# Designing an antibody against a DUF4258 domain-containing protein

The surface this antibody covers is a patchwork of helix, loop and strand, where arginines and glutamates lie among hydrophobic side chains. It belongs to a bacterial DUF4258 domain-containing protein. The structures and outcomes that follow are all computed rather than measured, so read every effect on binding as a prediction.

Target sequence: MGPMSPQKEQNVIDIIRSCVSRKSIFWTYHVSMRMAERFVPRQIIFASLDTYEIIESYPDDKYLPSYLIRAEHEEVVFHILFALDRDNDAVRIITTYTPSSEKWEADGRTRRKS

Starting antibody Fv: VH: QVQLQESGPGLVKPSETLSLTCTVSGFSVNDYYLHWVRQAPGKGLEWLGVISDEGETAYNTPFTSRLTISVDTSKNQFSLKLSSVTAADTAVYYCARSIFIPAAHWGQGTLVTVSS VL: EIVLTQSPDFQSVTPKEKVTITCRASQSGIRELHWYQQKPDQSPKLLIKHASTLASGIPSRFSGSGSGTDFTLTINSLEAEDAATYYCQQTEKVPWTFGQGTKLEIK

Modelled complex:
Amino acid sequence: MGPMSPQKEQNVIDIIRSCVSRKSIFWTYHVSMRMAERFVPRQIIFASLDTYEIIESYPDDKYLPSYLIRAEHEEVVFHILFALDRDNDAVRIITTYTPSSEKWEADGRTRRKS
Amino acid sequence: QVQLQESGPGLVKPSETLSLTCTVSGFSVNDYYLHWVRQAPGKGLEWLGVISDEGETAYNTPFTSRLTISVDTSKNQFSLKLSSVTAADTAVYYCARSIFIPAAHWGQGTLVTVSS
Amino acid sequence: EIVLTQSPDFQSVTPKEKVTITCRASQSGIRELHWYQQKPDQSPKLLIKHASTLASGIPSRFSGSGSGTDFTLTINSLEAEDAATYYCQQTEKVPWTFGQGTKLEIK
Repeated sequence: MGPMSPQKEQNVIDIIRSCVSRKSIFWTYHVSMRMAERFVPRQIIFASLDTYEIIESYPDDKYLPSYLIRAEHEEVVFHILFALDRDNDAVRIITTYTPSSEKWEADGRTRRKS
Repeated sequence: QVQLQESGPGLVKPSETLSLTCTVSGFSVNDYYLHWVRQAPGKGLEWLGVISDEGETAYNTPFTSRLTISVDTSKNQFSLKLSSVTAADTAVYYCARSIFIPAAHWGQGTLVTVSS
Repeated sequence: EIVLTQSPDFQSVTPKEKVTITCRASQSGIRELHWYQQKPDQSPKLLIKHASTLASGIPSRFSGSGSGTDFTLTINSLEAEDAATYYCQQTEKVPWTFGQGTKLEIK
């Protein structure tokens, strides 16, 4: 996967924010996954919208282009993996998680080298 | 500011239902994972169960037949009902909130004694 | 279910010294391991989340480490206010469980 230009990155984040603000979202989880807290509470996805930042991009993903978003709510940093479903003018939420300190630097933006 | 406060009867008779309410402020009960945890006198912490932002529940194995956790959105409260109590259910009961586990915001706790 | 065993059950400690508390899980692969502090007549207070991440507002003398089955809470330069009972908790698999607790007292 190659780096995106700053303008292309800004365009993608604007599309993601627009989809989320319009609630054009496919929630791709099951109840049992939520009980394991693999997904953030839905209202927190909306409440953190202004904090969204793309930290990794997978535009050539086999299924749909996908983007790893860093978000923050009440000083809790979490990641959201969005797939961009342009045919349906929507996003798909693939997973959420709190970044581990073993894999991510403290601010949750940069992967640590192994 | 985020606050949680337990309330309910401090004394419950054996075989009856223990009923507690957690009243919250600074957030909506619909937006977070909400927990009940208890601590028998002189003992450690015991997780009882959780209710999600969408009303899904999970209970600790010994309590699956006796425990109900529910939400009252209009009062911004969630509750615990534990049926068929015995002296073994005497404990301080805590409510708590999480975005992700673990829970970072806890109520002060309320002692419930099960006695004749 | 996953059983968490803490060690020691009790420790009498001197201020300014380093204190180490361990938590061992009965199953491997644990990453969702958290630490709480509980002072007498108070609710539990989250100290460390996800084995090693300091919770908001917690002093830097507290730290956590470990993965898999063996986890450690460390207090560097103990203060008198750190006298409390400490619990580990796993949230890897339901039912979520706590360790039995470690009580620290000041000499």

Numbering runs sequentially along each chain rather than following an antibody scheme. Binder residues are marked VH or VL. Each candidate is made from the running best and compared with it, beginning with the starting design.

## 1. VH H35V

What happens when VH H35V puts a valine in CDR-H1?

Prediction: The modelled interface deteriorates, and the histidine stays. It has no steady target contact in the starting design, yet the valine variant cannot be placed on the target with confidence. The contacts do not explain this result.

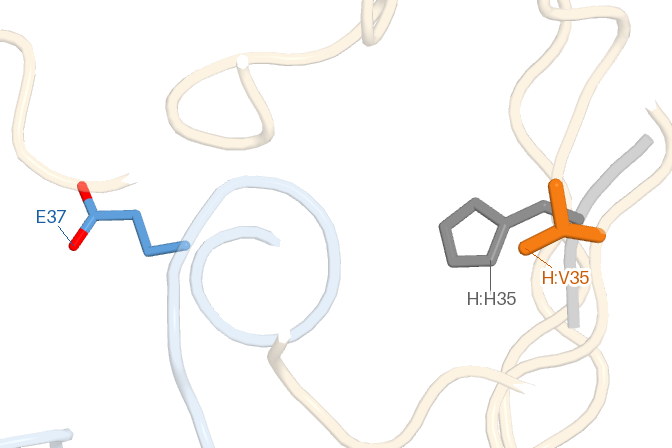
VH H35V near target E37, with the old side chain gray, the new one orange and the target blue. Dashes in these pictures mark polar contacts in a single prediction; some don't hold up in repeat predictions, and the text doesn't count them.

## 2. VH I99V + F100L

How does CDR-H3 respond to the smaller side chains of VH I99V + F100L?

Prediction: The interface is essentially unchanged, and the pair is not adopted. VH F100 lies against target E37, R38, F39, V40, F78 and Y97, of which leucine keeps only V40. The valine retains target H73 and V76 and trades E74 for I44. A new hydrogen bond from the VL T91 backbone to target R38 may offset some lost packing.

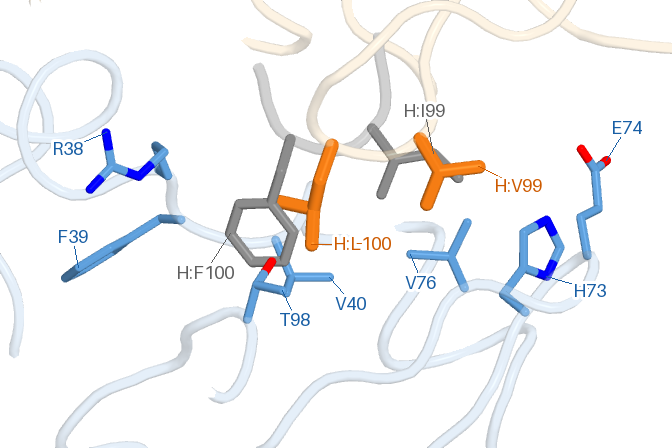
VH I99V + F100L with target R38, F39, V40, H73, E74 and V76.

## 3. VH I99V

What does VH I99V do alone?

Prediction: It is computed to be neutral, so the running best stands. Valine again touches target I44, H73 and V76 while giving up E74, and VH S52 gains contact with target M35. This patch seems to accept either branched hydrophobic side chain.

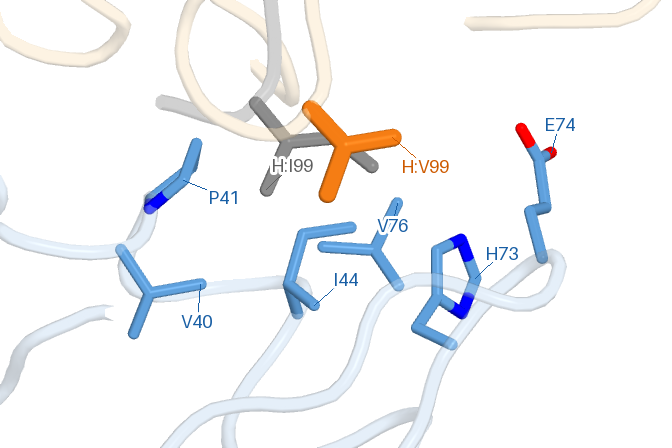
VH I99V with target I44, H73, E74 and V76.

## 4. VH Y33T + F100V

What follows when VH Y33T + F100V replaces aromatic rings in CDR-H1 and CDR-H3?

Prediction: The pair is expected to hurt and is dropped. VH Y33 hydrogen-bonds to the backbone of target F39 and rests on P41, whereas threonine only grazes target M33 and P41. Valine keeps just target V40 from the phenylalanine's broad contact. VL E32 gains a salt bridge to target R38, apparently too little to compensate. This candidate alone cannot divide the blame.

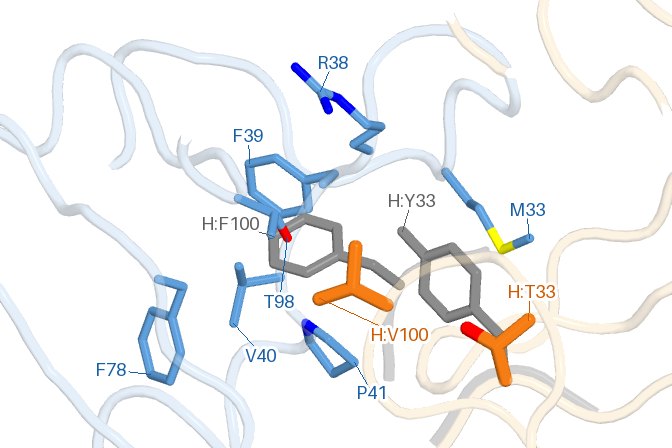
VH Y33T + F100V with target M33, R38, F39, V40 and P41.

## 5. VH R97N + VL R31Y

Suppose VH R97N + VL R31Y replaces an arginine in each chain: what would you expect?

Prediction: The modelled interface deteriorates sharply, and both arginines stay. In CDR-H3, VH R97 forms a salt bridge with target E74, while VL R31 in CDR-L1 merely brushes target E102. The variant has no reliable placement. Losing the salt bridge is a plausible cause, though neither substitution is tested alone.

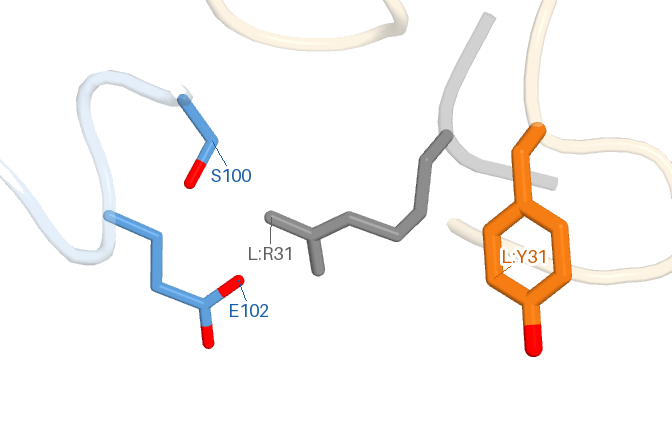
VL R31Y with target S100 and E102.

## 6. VH N30S + E54D

Where does the chemically conservative pair VH N30S + E54D lead?

Prediction: It is computed to be unfavorable and is set aside. VH position 30 makes no steady contact with either side chain. In CDR-H2, VH E54 lies along target R34 and R42 and forms a salt bridge with R42, while aspartate pairs only with R34. The shorter acid may be unable to span both arginines, although an effect of the serine cannot be excluded.

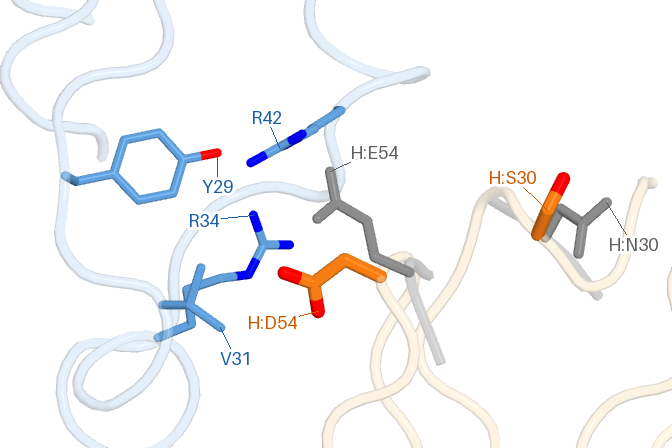
VH N30S + E54D with target Y29, V31, R34 and R42.

## 7. VL S56T

What comes of adding a methyl group to CDR-L2 through VL S56T?

Prediction: No appreciable change is expected, and serine remains. Both side chains hydrogen-bond to target E75, presumably through the hydroxyl they share. A salt bridge also appears between VL E32 and target R38, without a net benefit.

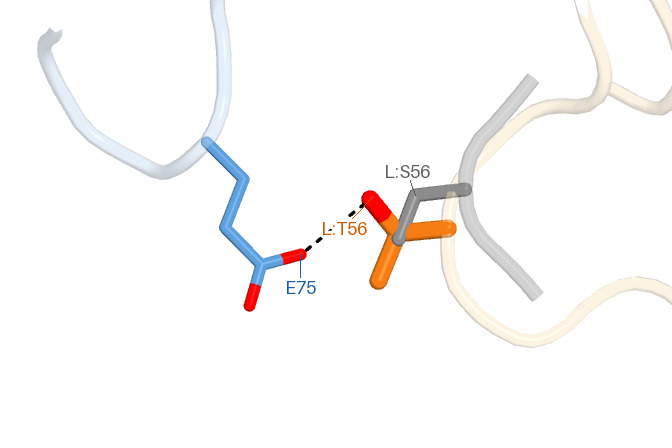
VL S56T beside target E75.

## 8. VH D53V + VL H50S

How does the complex fare with VH D53V + VL H50S, in CDR-H2 and CDR-L2?

Prediction: The pair is expected to hurt badly and is discarded. VH D53 forms a salt bridge with target R34, touches P41 and hydrogen-bonds to the R42 backbone, while VL H50 rests against target T98. The variant's position on the target is uncertain. Valine can make neither of the aspartate's polar interactions, which may explain the loss, but the serine could contribute too.

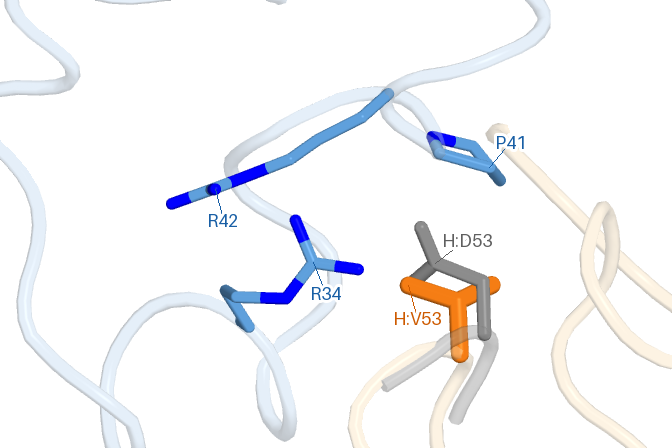
VH D53V, laid onto the earlier design's pose, with target R34, P41 and R42.

## 9. VH D31G

What if VH D31G removes a CDR-H1 side chain altogether?

Prediction: The modelled interface deteriorates, so aspartate is kept. It sits against target Q43, whereas glycine only skims P41, Q43 and I44. VH S52 and VL W96 both gain contact with target M35, but lost packing or a more flexible loop may outweigh that.

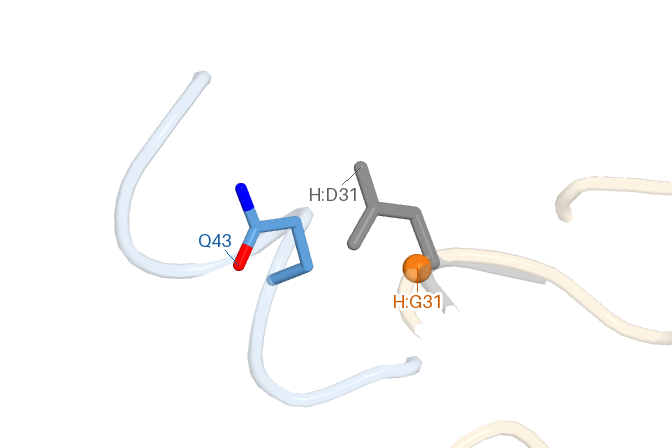
VH D31G beside target Q43.

## 10. VH I101R

What is the effect of bringing a positive charge into CDR-H3 with VH I101R?

Prediction: The modelled interface improves, and this candidate becomes the running best. Arginine lies against target E37, as isoleucine does, and also comes close to the like charge of target R38. A long, positive side chain may suit the acidic E37 well enough to outweigh that repulsion, though no salt bridge is seen.

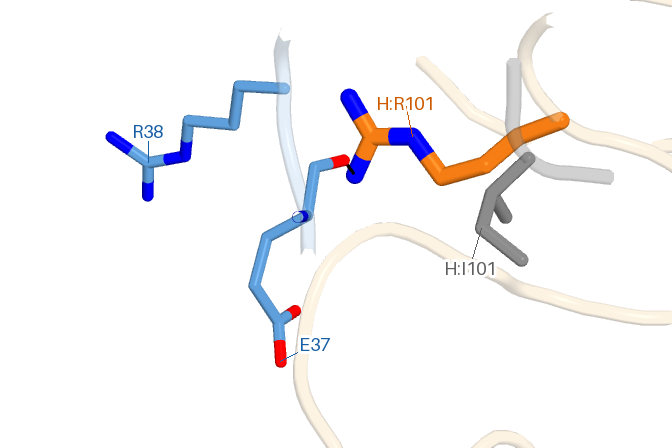
VH I101R with target E37 and R38.

## 11. VH F100V

With that arginine in place, what does VH F100V do by itself?

Prediction: The computed outcome is about level, and phenylalanine stays. Its ring touches target R38, F39, V40, F78, Y97 and T98, while valine reaches only V40. New contacts of VH I99 with target V76 and VL R31 with target E102 may compensate. This points toward VH Y33T as the trouble in candidate 4, although the background differs.

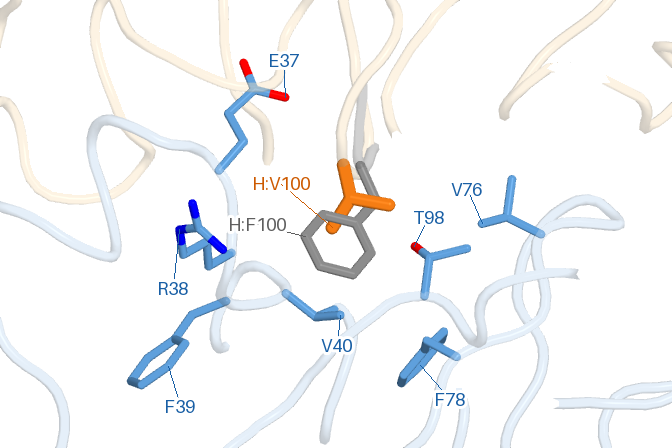
VH F100V with target R38, F39, V40, F78 and T98.

## 12. VH Y33N

How does a small amide perform in CDR-H1, as in VH Y33N?

Prediction: The substitution is computed to be strongly unfavorable and is rejected. Tyrosine hydrogen-bonds to the backbone of target F39 and leans on P41, and with asparagine no dependable binding arrangement emerges. Asparagine can form hydrogen bonds, but it probably lacks the reach and flat surface to do both jobs.

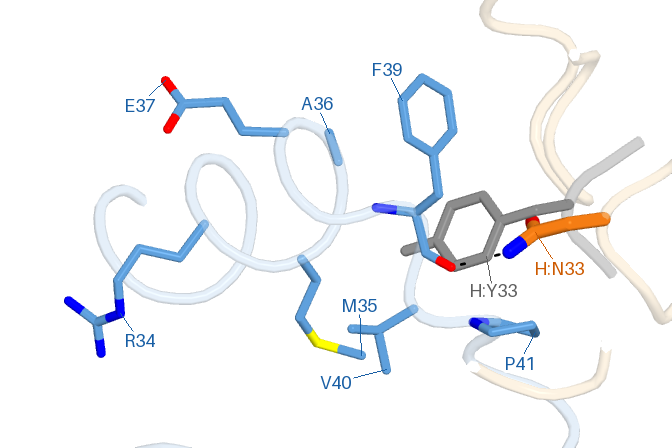
VH Y33N with target R34, E37, F39 and P41.

## 13. VH Y33E

And what about a longer, acidic side chain there, VH Y33E?

Prediction: It is expected to hurt severely, leaving the running best as it is. Again the complex cannot be modelled with confidence. Glutamate has no ring to lay against target P41 and ordinarily cannot donate a hydrogen bond, so it seems a poor replacement beside the target F39 backbone.

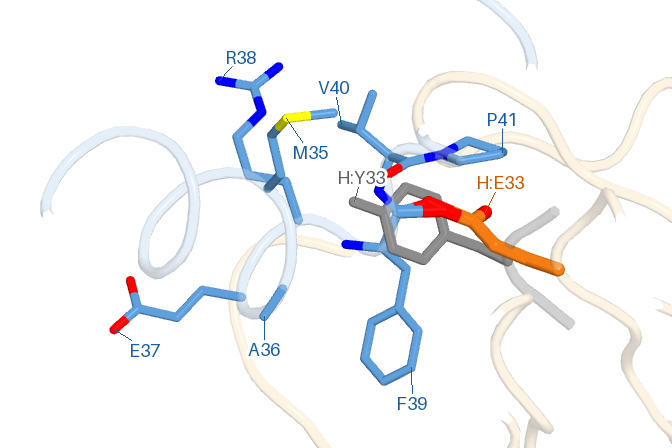
VH Y33E with target E37, R38, F39 and P41.

## 14. VH Y33N + VL R31K

What happens when the asparagine has a CDR-L1 partner, in VH Y33N + VL R31K?

Prediction: The modelled interface deteriorates greatly, and neither substitution is kept. Asparagine makes only glancing contact with target F39 and P41, without the tyrosine's hydrogen bond. Lysine exchanges the arginine's faint contacts with target T98 and S100 for a faint one with E102. Given candidate 12, losing the tyrosine is probably explanation enough.

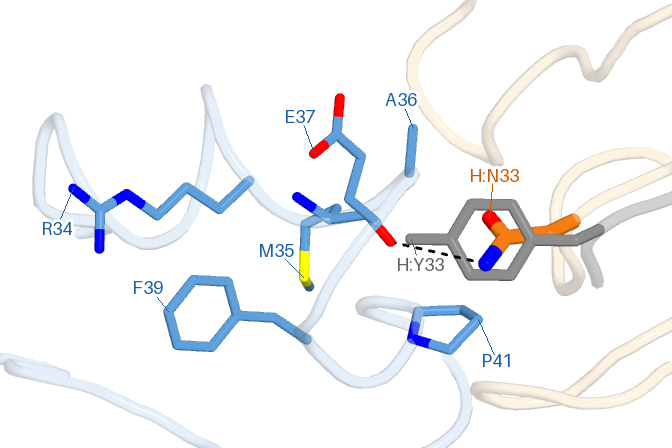
VH Y33N with target R34, M35, F39 and P41.

## 15. VL R31N + V94N

What do asparagines in CDR-L1 and CDR-L3 do, as VL R31N + V94N?

Prediction: The pair is expected to help, and it joins VH I101R in the running best. VL V94 has no steady contact, but asparagine there hydrogen-bonds to the backbone of target M35. VL N31 gives up the arginine's marginal contacts with target T98 and S100. The new bond is an appealing explanation, yet neither substitution is isolated, so the credit belongs to the pair.

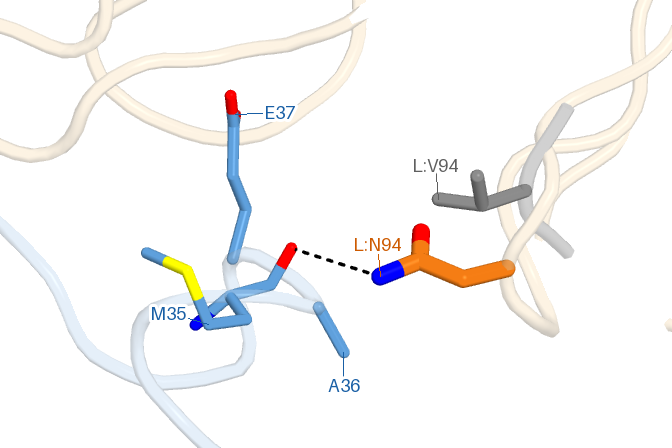
VL V94N with target M35, A36 and E37.

## 16. VH R101W

How does a bulky aromatic ring fare in CDR-H3, with VH R101W?

Prediction: It is computed to be highly unfavorable, and arginine stays. In the running best, VH R101 hydrogen-bonds to the backbone of target A36 and E37 and lies against E37 and R38. Tryptophan holds no steady contact. The VH H35 hydrogen bond to target E37 also disappears, as do the contacts of VH Y33 and VH E56 with target R34. New hydrogen bonds from VL N31 to target E102 and VL K49 to the target E75 backbone appear insufficient. The arginine may help seat this whole region.

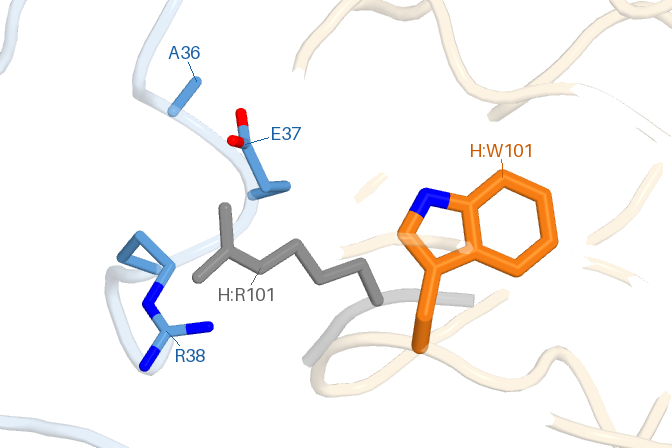
VH R101W with target A36, E37 and R38.

## 17. VH N30S + Y33N

What results from combining VH N30S + Y33N within CDR-H1?

Prediction: The modelled interface deteriorates steeply, and the running best is unchanged. VH position 30 still has no steady contact. VH Y33 now touches target R34, E37 and P41 while bonding to the F39 backbone, whereas asparagine scarcely reaches F39 and P41. Hydrogen bonds from VH Y32 to target E74 and VH H35 to target E37 are lost too, suggesting that the tyrosine supports its neighbors.

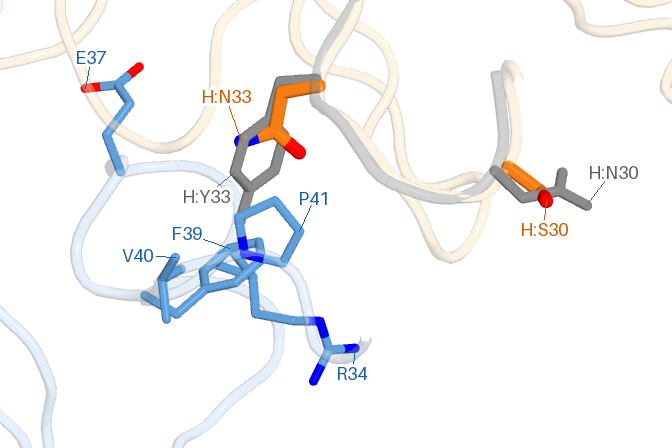
VH N30S + Y33N with target R34, E37, F39 and P41.

## The resulting design

The overall best is candidate 15, carrying VH I101R + VL R31N + VL V94N. It is computed to be far more favorable than the starting design, and its interface is predicted with moderate confidence.

Final sequences: VH: QVQLQESGPGLVKPSETLSLTCTVSGFSVNDYYLHWVRQAPGKGLEWLGVISDEGETAYNTPFTSRLTISVDTSKNQFSLKLSSVTAADTAVYYCARSIFRPAAHWGQGTLVTVSS VL: EIVLTQSPDFQSVTPKEKVTITCRASQSGINELHWYQQKPDQSPKLLIKHASTLASGIPSRFSGSGSGTDFTLTINSLEAEDAATYYCQQTEKNPWTFGQGTKLEIK

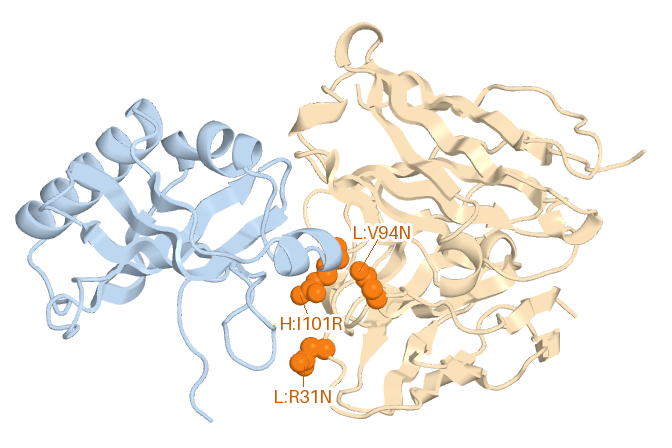
The whole final complex, with the target pale blue, the binder pale orange and the side chains that differ from the start as orange spheres.

## What does this target want from a binder?

The predictions favor hydrogen bonds to the target backbone from M35 to F39. The clearest preference is tyrosine at VH 33, which combines such a bond with ring packing on target P41. Arginine at VH 101 is favored over isoleucine and tryptophan. Asparagine at VL 94 reaches target M35, with its benefit seen only alongside VL R31N.

Around that stretch, the models favor keeping complementary charges: acidic VH D53 and VH E54 near target R34 and R42, and VH R97 opposite target E74. That evidence comes from paired substitutions, while single substitutions support retaining VH D31 and VH H35.

Smaller hydrophobic side chains appear acceptable at VH 99 and VH 100, as does threonine at VL 56, though none brings a predicted gain. What the predictions discourage is replacing VH Y33 with a small polar or acidic residue, putting tryptophan at VH 101, or stripping away the charged partners of the target's arginines and glutamates.